User: What surface does the binder cover on this target, a rhodanese-related sulfurtransferase from Sphingomonas?

The target sequence: MRSRRRSCWGFRWRGALADDPLSWLQDFYATLCDGDWEHSYGCDIGNIDNPGWMLKFDFTDTEYETATFGCVRIERSETDWLDCRKEGAIFASAGGVKNLWEMISMLRQFVEAAPAANGQD

The starting design, a 69-residue minibinder: RSLKERIDRYFEHQSPEARQFFFSLVSSGYSVEVAEEKLYEYFVADNSVRGYVEYRTLRKFLREVHAAQ

Structure prediction before any mutation:
Amino acid sequence: MRSRRRSCWGFRWRGALADDPLSWLQDFYATLCDGDWEHSYGCDIGNIDNPGWMLKFDFTDTEYETATFGCVRIERSETDWLDCRKEGAIFASAGGVKNLWEMISMLRQFVEAAPAANGQD
Amino acid sequence: RSLKERIDRYFEHQSPEARQFFFSLVSSGYSVEVAEEKLYEYFVADNSVRGYVEYRTLRKFLREVHAAQ
């Protein structure tokens, strides 16, 4: 079978091909679940009363636990903003009502840039 | 719903210390610029995302209070 892009089915599945942040988050979380870790740690997504979103990902006991992330603070307006940083083992973030996708994208950048995934030290 | 009621509802799930500090700024006589600086210093002292969120929410209320005066 050739590329799924050529297949009608593959092209109709635009979310994965467009770097859909939610699909990425689901797939990534699944890679950390080993029958044990997920009973203690994971991802929390909720609302903040600013209004907006919060997203925390607890990397305790993963290869990402000690990885660093430069602080990201973006303010485009009172309603279009996000703030992300690594607080110990936790990737912590918050943002405006339309910024959840962007917060997930920042988490993805952290994960994809982290040396933990390749044993750099 | 009044501004006071909205602020009171916000604090139903926040620390009593944060509430006390916020209202001390409201009653202080500080300019809006000085009050916002003190708000930032108090809530963002630990350089945390949670502190920044609280600061942004209360900054919005503080501006609304000053605008109503």
């Amino acid at each position: 079978m050739r590329s799924r892009r050529r297949s009608c089915w593959g092209f109709r599945w635009r979310g994965a091909l467009a770097d859909d942040p939610l699909s990425w988050l689901q797939d990534f979380y699944a890679t950390l679940c080993d029958g044990d870790w997920e009973h203690s740690y994971g991802c929390d997504i909720g609302n903040i009363d600013n209004p907006g979103w919060m997203l925390k990902f607890d990397f305790t006991d993963t290869e990402y636990e000690t990885a660093t992330f430069g602080c990201v603070r973006i303010e485009r307006s009172e309603t279009d903003w996000l703030d992300c940083r690594k607080e110990g083992a936790i990737f912590a973030s918050a943002g405006g009502v339309k910024n959840l996708w962007e917060m997930i994208s920042m988490l993805r950048q952290f994960v994809e840039a982290a040396p933990a995934a390749n044993g750099q030290d | 719903r009044s501004l006071k009621e909205r602020i009171d509802r916000y604090f139903e799930h926040q620390s009593p210390e944060a509430r006390q500090f916020f209202f001390s700024l409201v009653s202080s006589g500080y300019s809006v610029e000085v009050a916002e600086e003190k708000l930032y210093e108090y809530f963002v002292a630990d350089n945390s995302v949670r502190g920044y969120v609280e600061y942004r929410t209360l900054r919005k209320f503080l501006r609304e209070v000053h605008a109503a005066q």

Reply: It lies across several strands and adjoining loops, mainly using its helix 4. This target surface includes the small Ala92, Ser93 and Ala94, the aromatic Trp81, basic Arg73 and Arg85, and acidic Asp49, Glu75 and Glu78. All structures and binding effects here are computed and would need experiments to confirm them.

User: Each trial alters the parent sequence, the best binder so far. The first is V53S+T57F+R59F+R63Y, in helix 4. Val53 rests on target Ile48, Thr57 hydrogen-bonds to target Asn50, Arg59 forms salt bridges with target Glu75 and Glu78, and Arg63 with Glu78. Does recognition improve?

Reply: No, predicted recognition is far worse, and no reliable bound structure emerges. Removing both arginines may contribute, but the changes cannot be judged separately.

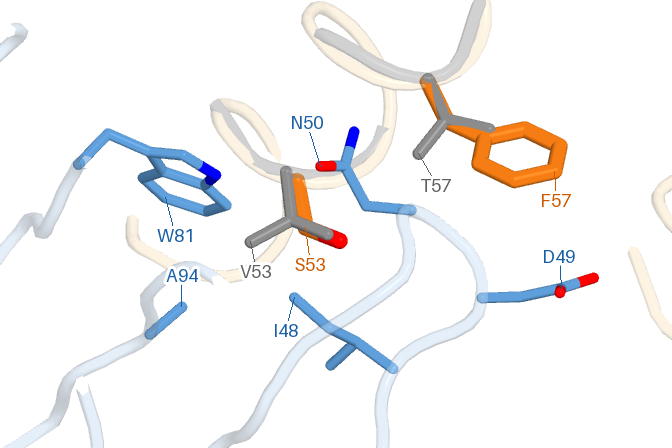
V53S and T57F, overlaid on the parent's pose near target Ile48, Asp49 and Asn50, with old side chains gray, new ones orange and target residues blue. Dashes in these pictures mark polar contacts in a single prediction; the text goes by what most predictions agree on, which may be fewer bonds.

User: Val49, in helix 4, sits against target Asp83, Arg85, Ala92, Ser93 and Ala94, and its backbone bonds to target Glu87. What is the net effect of V49I?

Reply: Essentially none is predicted, so the parent stays. Isoleucine keeps these contacts except Arg85, while binder Tyr52 loses a hydrogen bond to target Glu75. The extra carbon seems merely tolerated here.

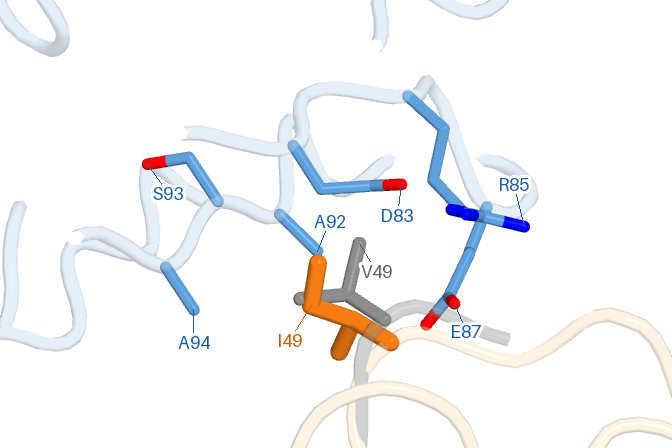
V49I beside target Asp83, Arg85 and Ala92.

User: Take V32L+A35S+N47G+S48T. Val32 and Ala35, in helix 3, make no lasting target contact. In the following loop, Asn47 hydrogen-bonds to target Arg85, and Ser48 grazes Arg85 and Glu87. Does this variant bind less well?

Reply: No, about as well by prediction, and it is set aside. Gly47 keeps a backbone bond to Arg85 and Thr48 leans on Glu87, suggesting the asparagine side chain is dispensable.

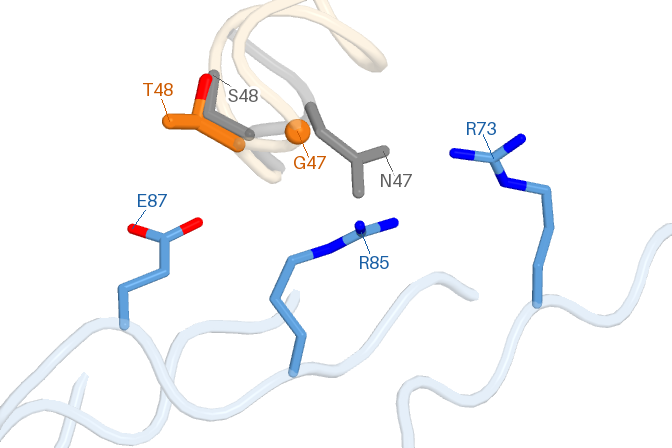
N47G and S48T near target Arg85 and Glu87.

User: In Y40D+N47F+V53F+R59A, helix 3's Tyr40 hydrogen-bonds to target Arg73, while Asn47, Val53 and Arg59 engage target Arg85, Ile48 and the two glutamates, respectively. Would it bind less well?

Reply: Yes, it is expected to, and it is dropped. Its placement is uncertain, so lost polar contacts and added bulk are only possible causes.

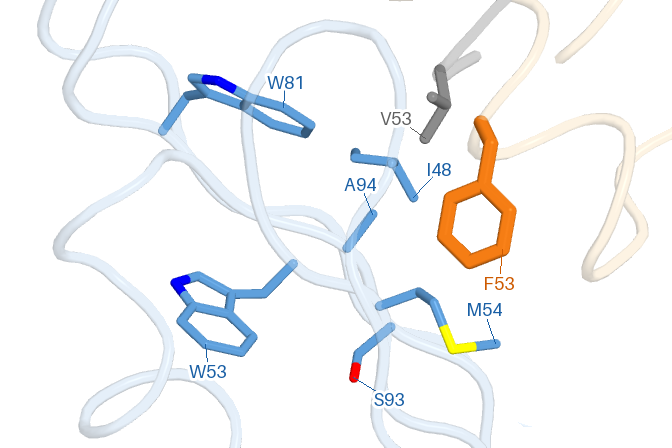
V53F near target Ile48, Met54 and Trp81.

User: Helix 4's Arg56 pairs with target Glu75 and Glu78, bonds to the Glu78 backbone and lies against target Trp81. What happens with R56Y?

Reply: Binding probably deteriorates, so arginine stays. No dependable pose results, but tyrosine presumably cannot replace a side chain offering both a surface for tryptophan and a charge for the glutamates.

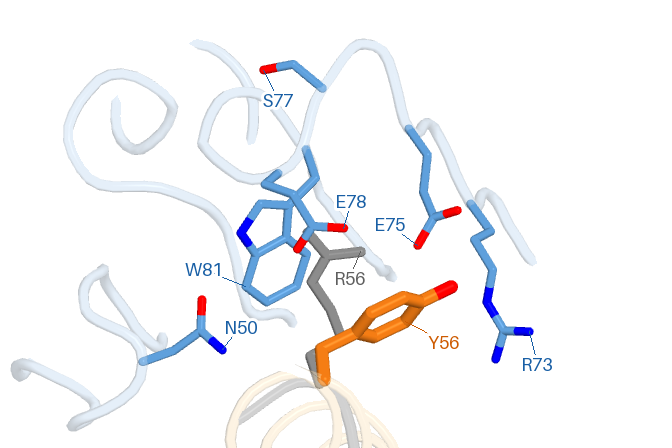
R56Y, overlaid on the parent's pose near target Glu75, Glu78 and Trp81.

User: Does V49N, replacing the valine that covers target Ala92 through Ala94, improve recognition?

Reply: No, modelled recognition worsens, with no trustworthy pose, and valine remains. A polar amide likely suits that patch poorly, since burying it costs hydrogen bonds to water.

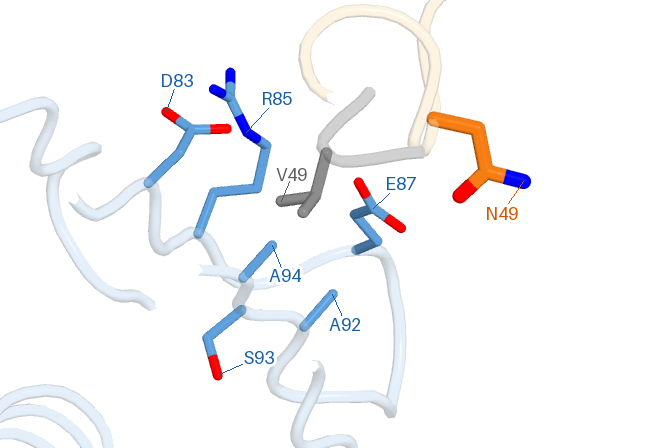
V49N, overlaid on the parent's pose near target Ala92, Ser93 and Ala94.

User: Thr57 hydrogen-bonds to target Asn50. What is the net effect of T57K?

Reply: A predicted gain, making this the parent sequence. Lys57 lies along target Asp49, forming a salt bridge and a bond to its backbone. Binder Val53 gains a backbone bond to Asn50, while binder Lys60 loses its bond there. Lysine's reach and charge plausibly suit this acidic loop.

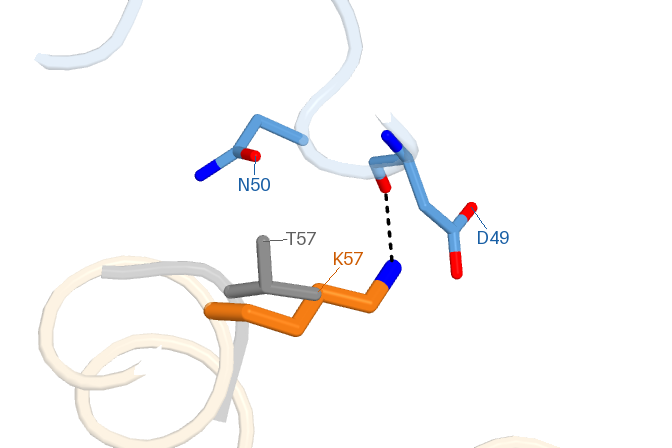
T57K beside target Asp49 and Asn50.

User: Arg59 pairs with target Glu75 and Glu78. Does the R59M variant bind less well?

Reply: Yes, according to the prediction, so arginine stays. Methionine finds no stable partner, and binder Arg63 also loses Glu78. New contacts from binder Arg56 and Lys60 apparently cannot offset the missing charge.

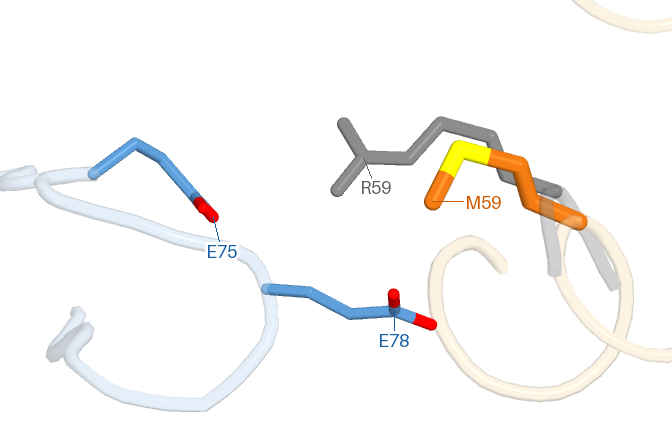
R59M near target Glu75 and Glu78.

User: Consider V44D+N47G+S48T+R50E. In the loop, Val44 brushes target Arg73, Asn47 bonds to Arg85, and Ser48 skims Asp83, Arg85 and Glu87. Helix 4's Arg50 has no consistent partner. Would this bind less well?

Reply: No, it is predicted to bind better, and all four changes carry forward. Glu50 pairs with target Lys56, despite lying near negative Glu87. Asp44 has no lasting contact, and Gly47 and Thr48 touch only lightly. The backbones of binder Ala45 and Asp46 now bond to Arg85, and Ala45 also to Arg73, although Val49 loses Asp83 and Arg85. The salt bridge or the resettled loop could explain the gain.

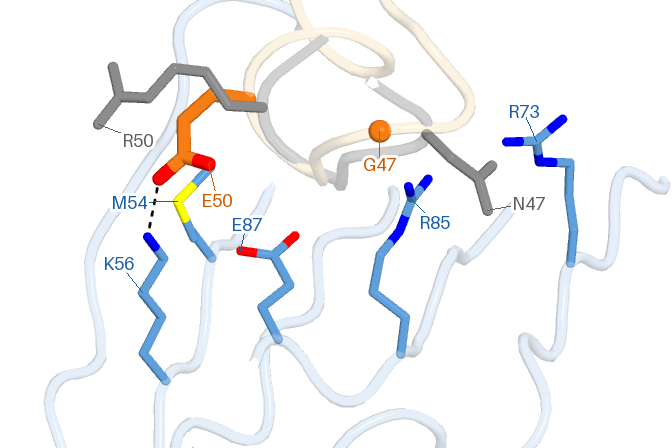
N47G and R50E near target Lys56, Arg85 and Glu87.

User: His13, in helix 1, makes no sustained target contact. What happens with H13K?

Reply: Binding probably stays level, and the parent is retained. Lysine also stays clear of the target. Binder Tyr52 gains a bond to target Glu75, without evident benefit.

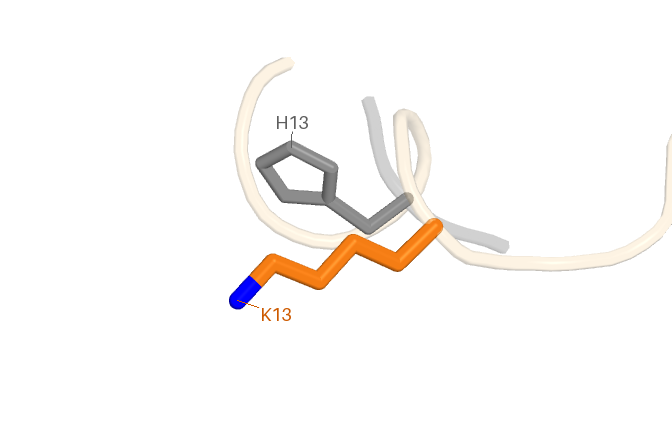
H13K, with no target residue close enough to draw.

User: Val49 now touches target Ala92 through Ala94, with its backbone bond to Glu87. Does V49Y improve recognition?

Reply: No, computed recognition falls sharply, so valine stays. Tyrosine keeps those contacts and adds target Lys56 and Arg85, so the contacts alone don't explain the loss. The ring may be too bulky to sit comfortably.

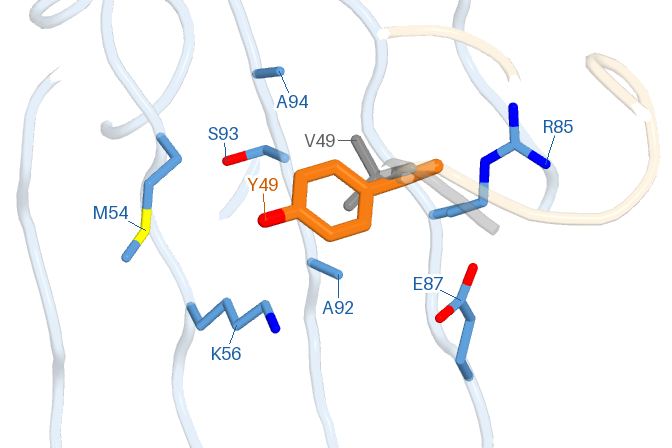
V49Y among target Lys56, Arg85 and Ala92.

User: Helix 4's Tyr52 nestles against target Arg73, Trp81 and Asp83. What is the net effect of Y52I?

Reply: A predicted loss, so it is discarded. Isoleucine keeps only Asp83, though binder Val49 gains target Met54 and Lys57 gains target Asn50. A broad ring seems better able to span the arginine and tryptophan.

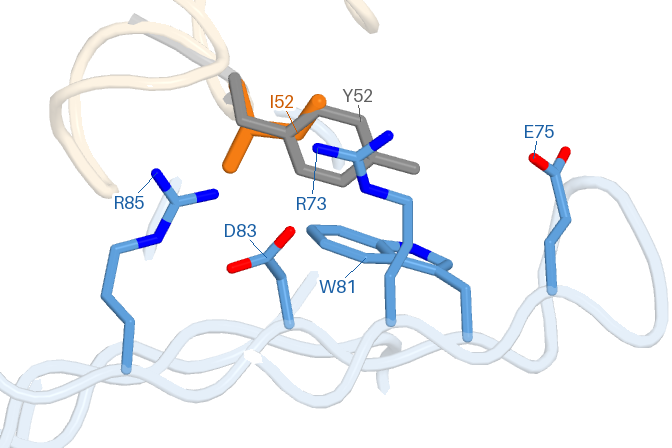
Y52I near target Arg73, Trp81 and Asp83.

User: With Val49 still on target Ala92 through Ala94, does V49I bind less well than the current parent sequence?

Reply: No, it is predicted to bind better and becomes the parent. Ile49 adds target Met54, Asp83 and Arg85. Binder Thr48 gains a backbone bond to Arg85, while Ala45 loses its bond to Arg73. This change was neutral earlier, so the intervening changes may have left room that isoleucine fills.

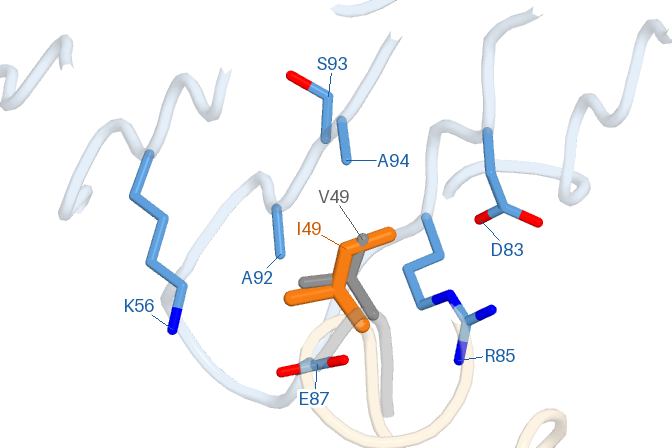
V49I beside target Asp83, Arg85 and Ala92.

User: Now Y10F+I49V+Y52I+R56W. Helix 1's Tyr10 grazes target Asp49, Ile49 covers the patch around Ala92, Tyr52 meets Arg73, Trp81 and Asp83, and Arg56 holds Trp81 and both glutamates. Would it bind less well?

Reply: Yes, weaker binding is predicted, and the parent stands. Phe10 makes no lasting contact, Val49 gives up Asp83 and Arg85, and Ile52 touches only those two. Trp56 meets arginine's former partners without salt bridges. Polar contacts to target Arg73 and Arg85 also rearrange, so no single change can be blamed.

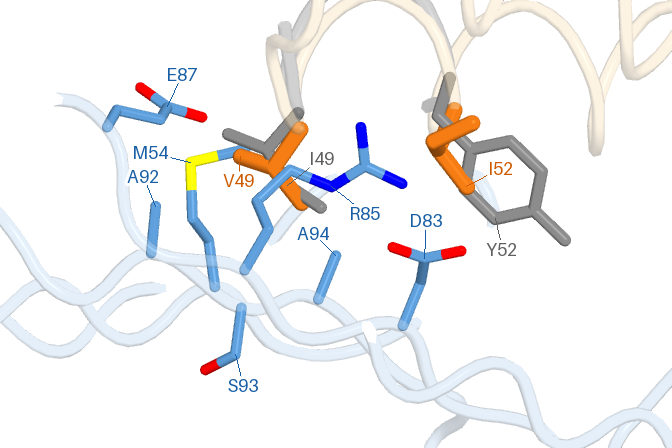
I49V and Y52I near target Met54, Asp83 and Arg85.

User: In the loop, Ala45 bonds through its backbone to target Arg85 and Gly47 skims Arg85 and Glu87. Arg56 and Arg59 pair with target Glu75 and Glu78. What happens with A45D+G47R+R56I+R59H?

Reply: Binding probably deteriorates greatly, and the variant is dropped. No reliable complex is predicted. Losing both arginines is a plausible cause, though the loop changes may contribute.

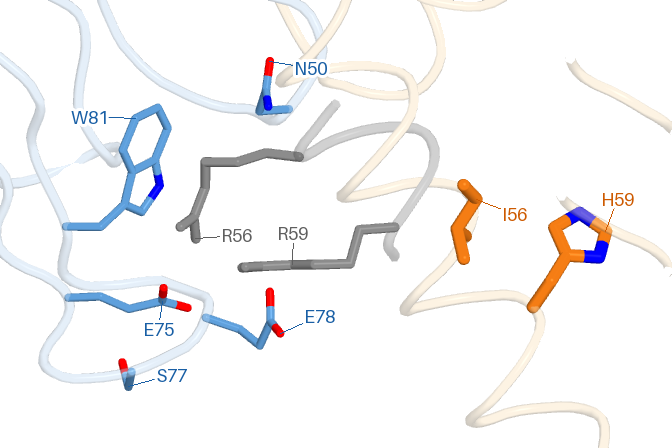
R56I and R59H, overlaid on the parent's pose near target Glu75, Glu78 and Trp81.

User: Does R59Y, replacing the arginine that bridges target Glu75 and Glu78, improve recognition?

Reply: No, predicted recognition worsens, so arginine remains. Tyrosine hydrogen-bonds to Glu78, but binder Arg56 loses its salt bridge there. As with methionine, a neutral side chain seems a poor substitute.

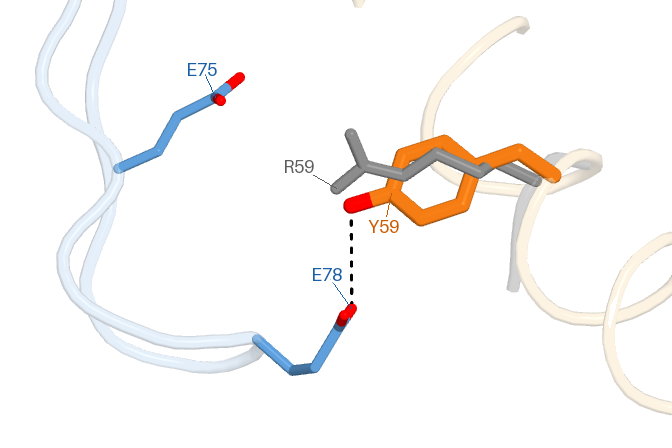
R59Y near target Glu75 and Glu78.

User: For K4A+H13K+A35Q+K60S, Lys4 and His13 in helix 1 and Ala35 in helix 3 have no regular target partners, and helix 4's Lys60 brushes target Asn50. What is the net effect?

Reply: A computed gain, and all four are kept. Ser60 only grazes target Glu78, the others stay out of contact, and binder Arg56 loses its Glu78 salt bridge. These contacts don't explain the improvement.

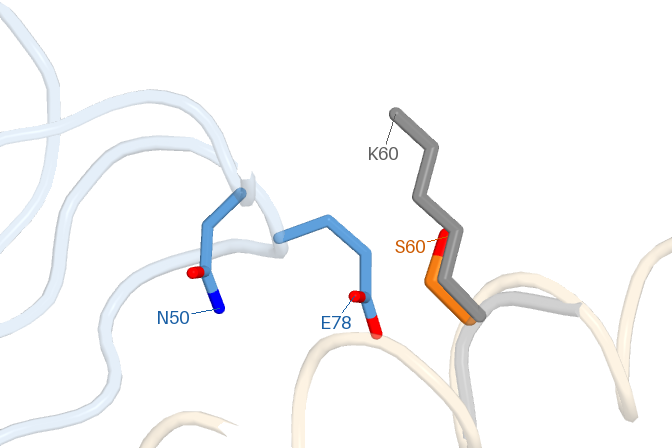
K60S near target Asn50 and Glu78.

User: Leu25, in helix 2, has no persistent target contact. Does the L25V variant bind less well?

Reply: No, about as well in the prediction, so the parent stays. Valine likewise remains off the interface.

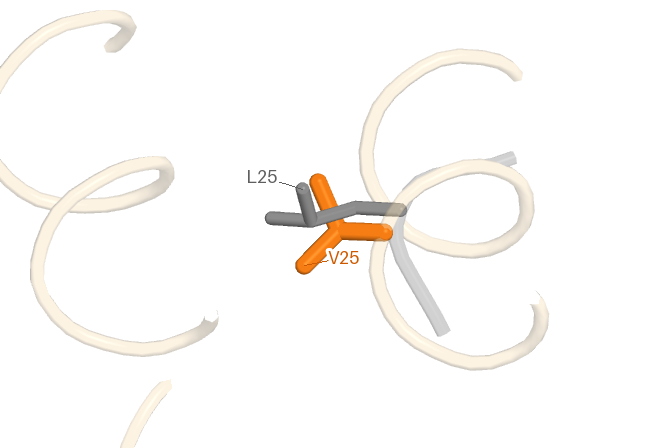
L25V, with no target residue close enough to draw.

User: Which design is best overall?

Reply: It carries K4A+H13K+A35Q+V44D+N47G+S48T+V49I+R50E+T57K+K60S and is predicted to bind far better than the start, with a confidently modelled interface.

Its sequence: RSLAERIDRYFEKQSPEARQFFFSLVSSGYSVEVQEEKLYEYFDADGTIEGYVEYRKLRSFLREVHAAQ

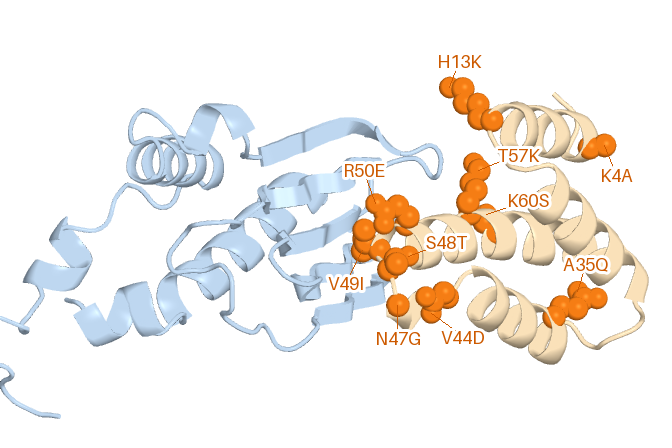
The final complex, with target pale blue, binder pale orange and side chains that differ from the start as orange spheres.

User: What does this target want from a binder?

Reply: The predictions favor an interface carried by helix 4. Binder position 49 prefers a branched hydrophobic side chain over target Ala92 through Ala94, with isoleucine ahead in the later background. Position 52 favors tyrosine against target Arg73 and Trp81. Positive charges suit the acidic edge: arginines at 56 and 59 for target Glu75 and Glu78, and lysine at 57 for target Asp49.

Support comes from binder Tyr40 on target Arg73, Glu50 on target Lys56, Val53 on target Ile48 and Met54, Arg63 on target Glu78, and loop backbone bonds to target Arg85, though their individual contributions are not isolated. The predictions argue against asparagine or tyrosine at 49, isoleucine at 52, and neutral replacements for the arginines at 56 and 59.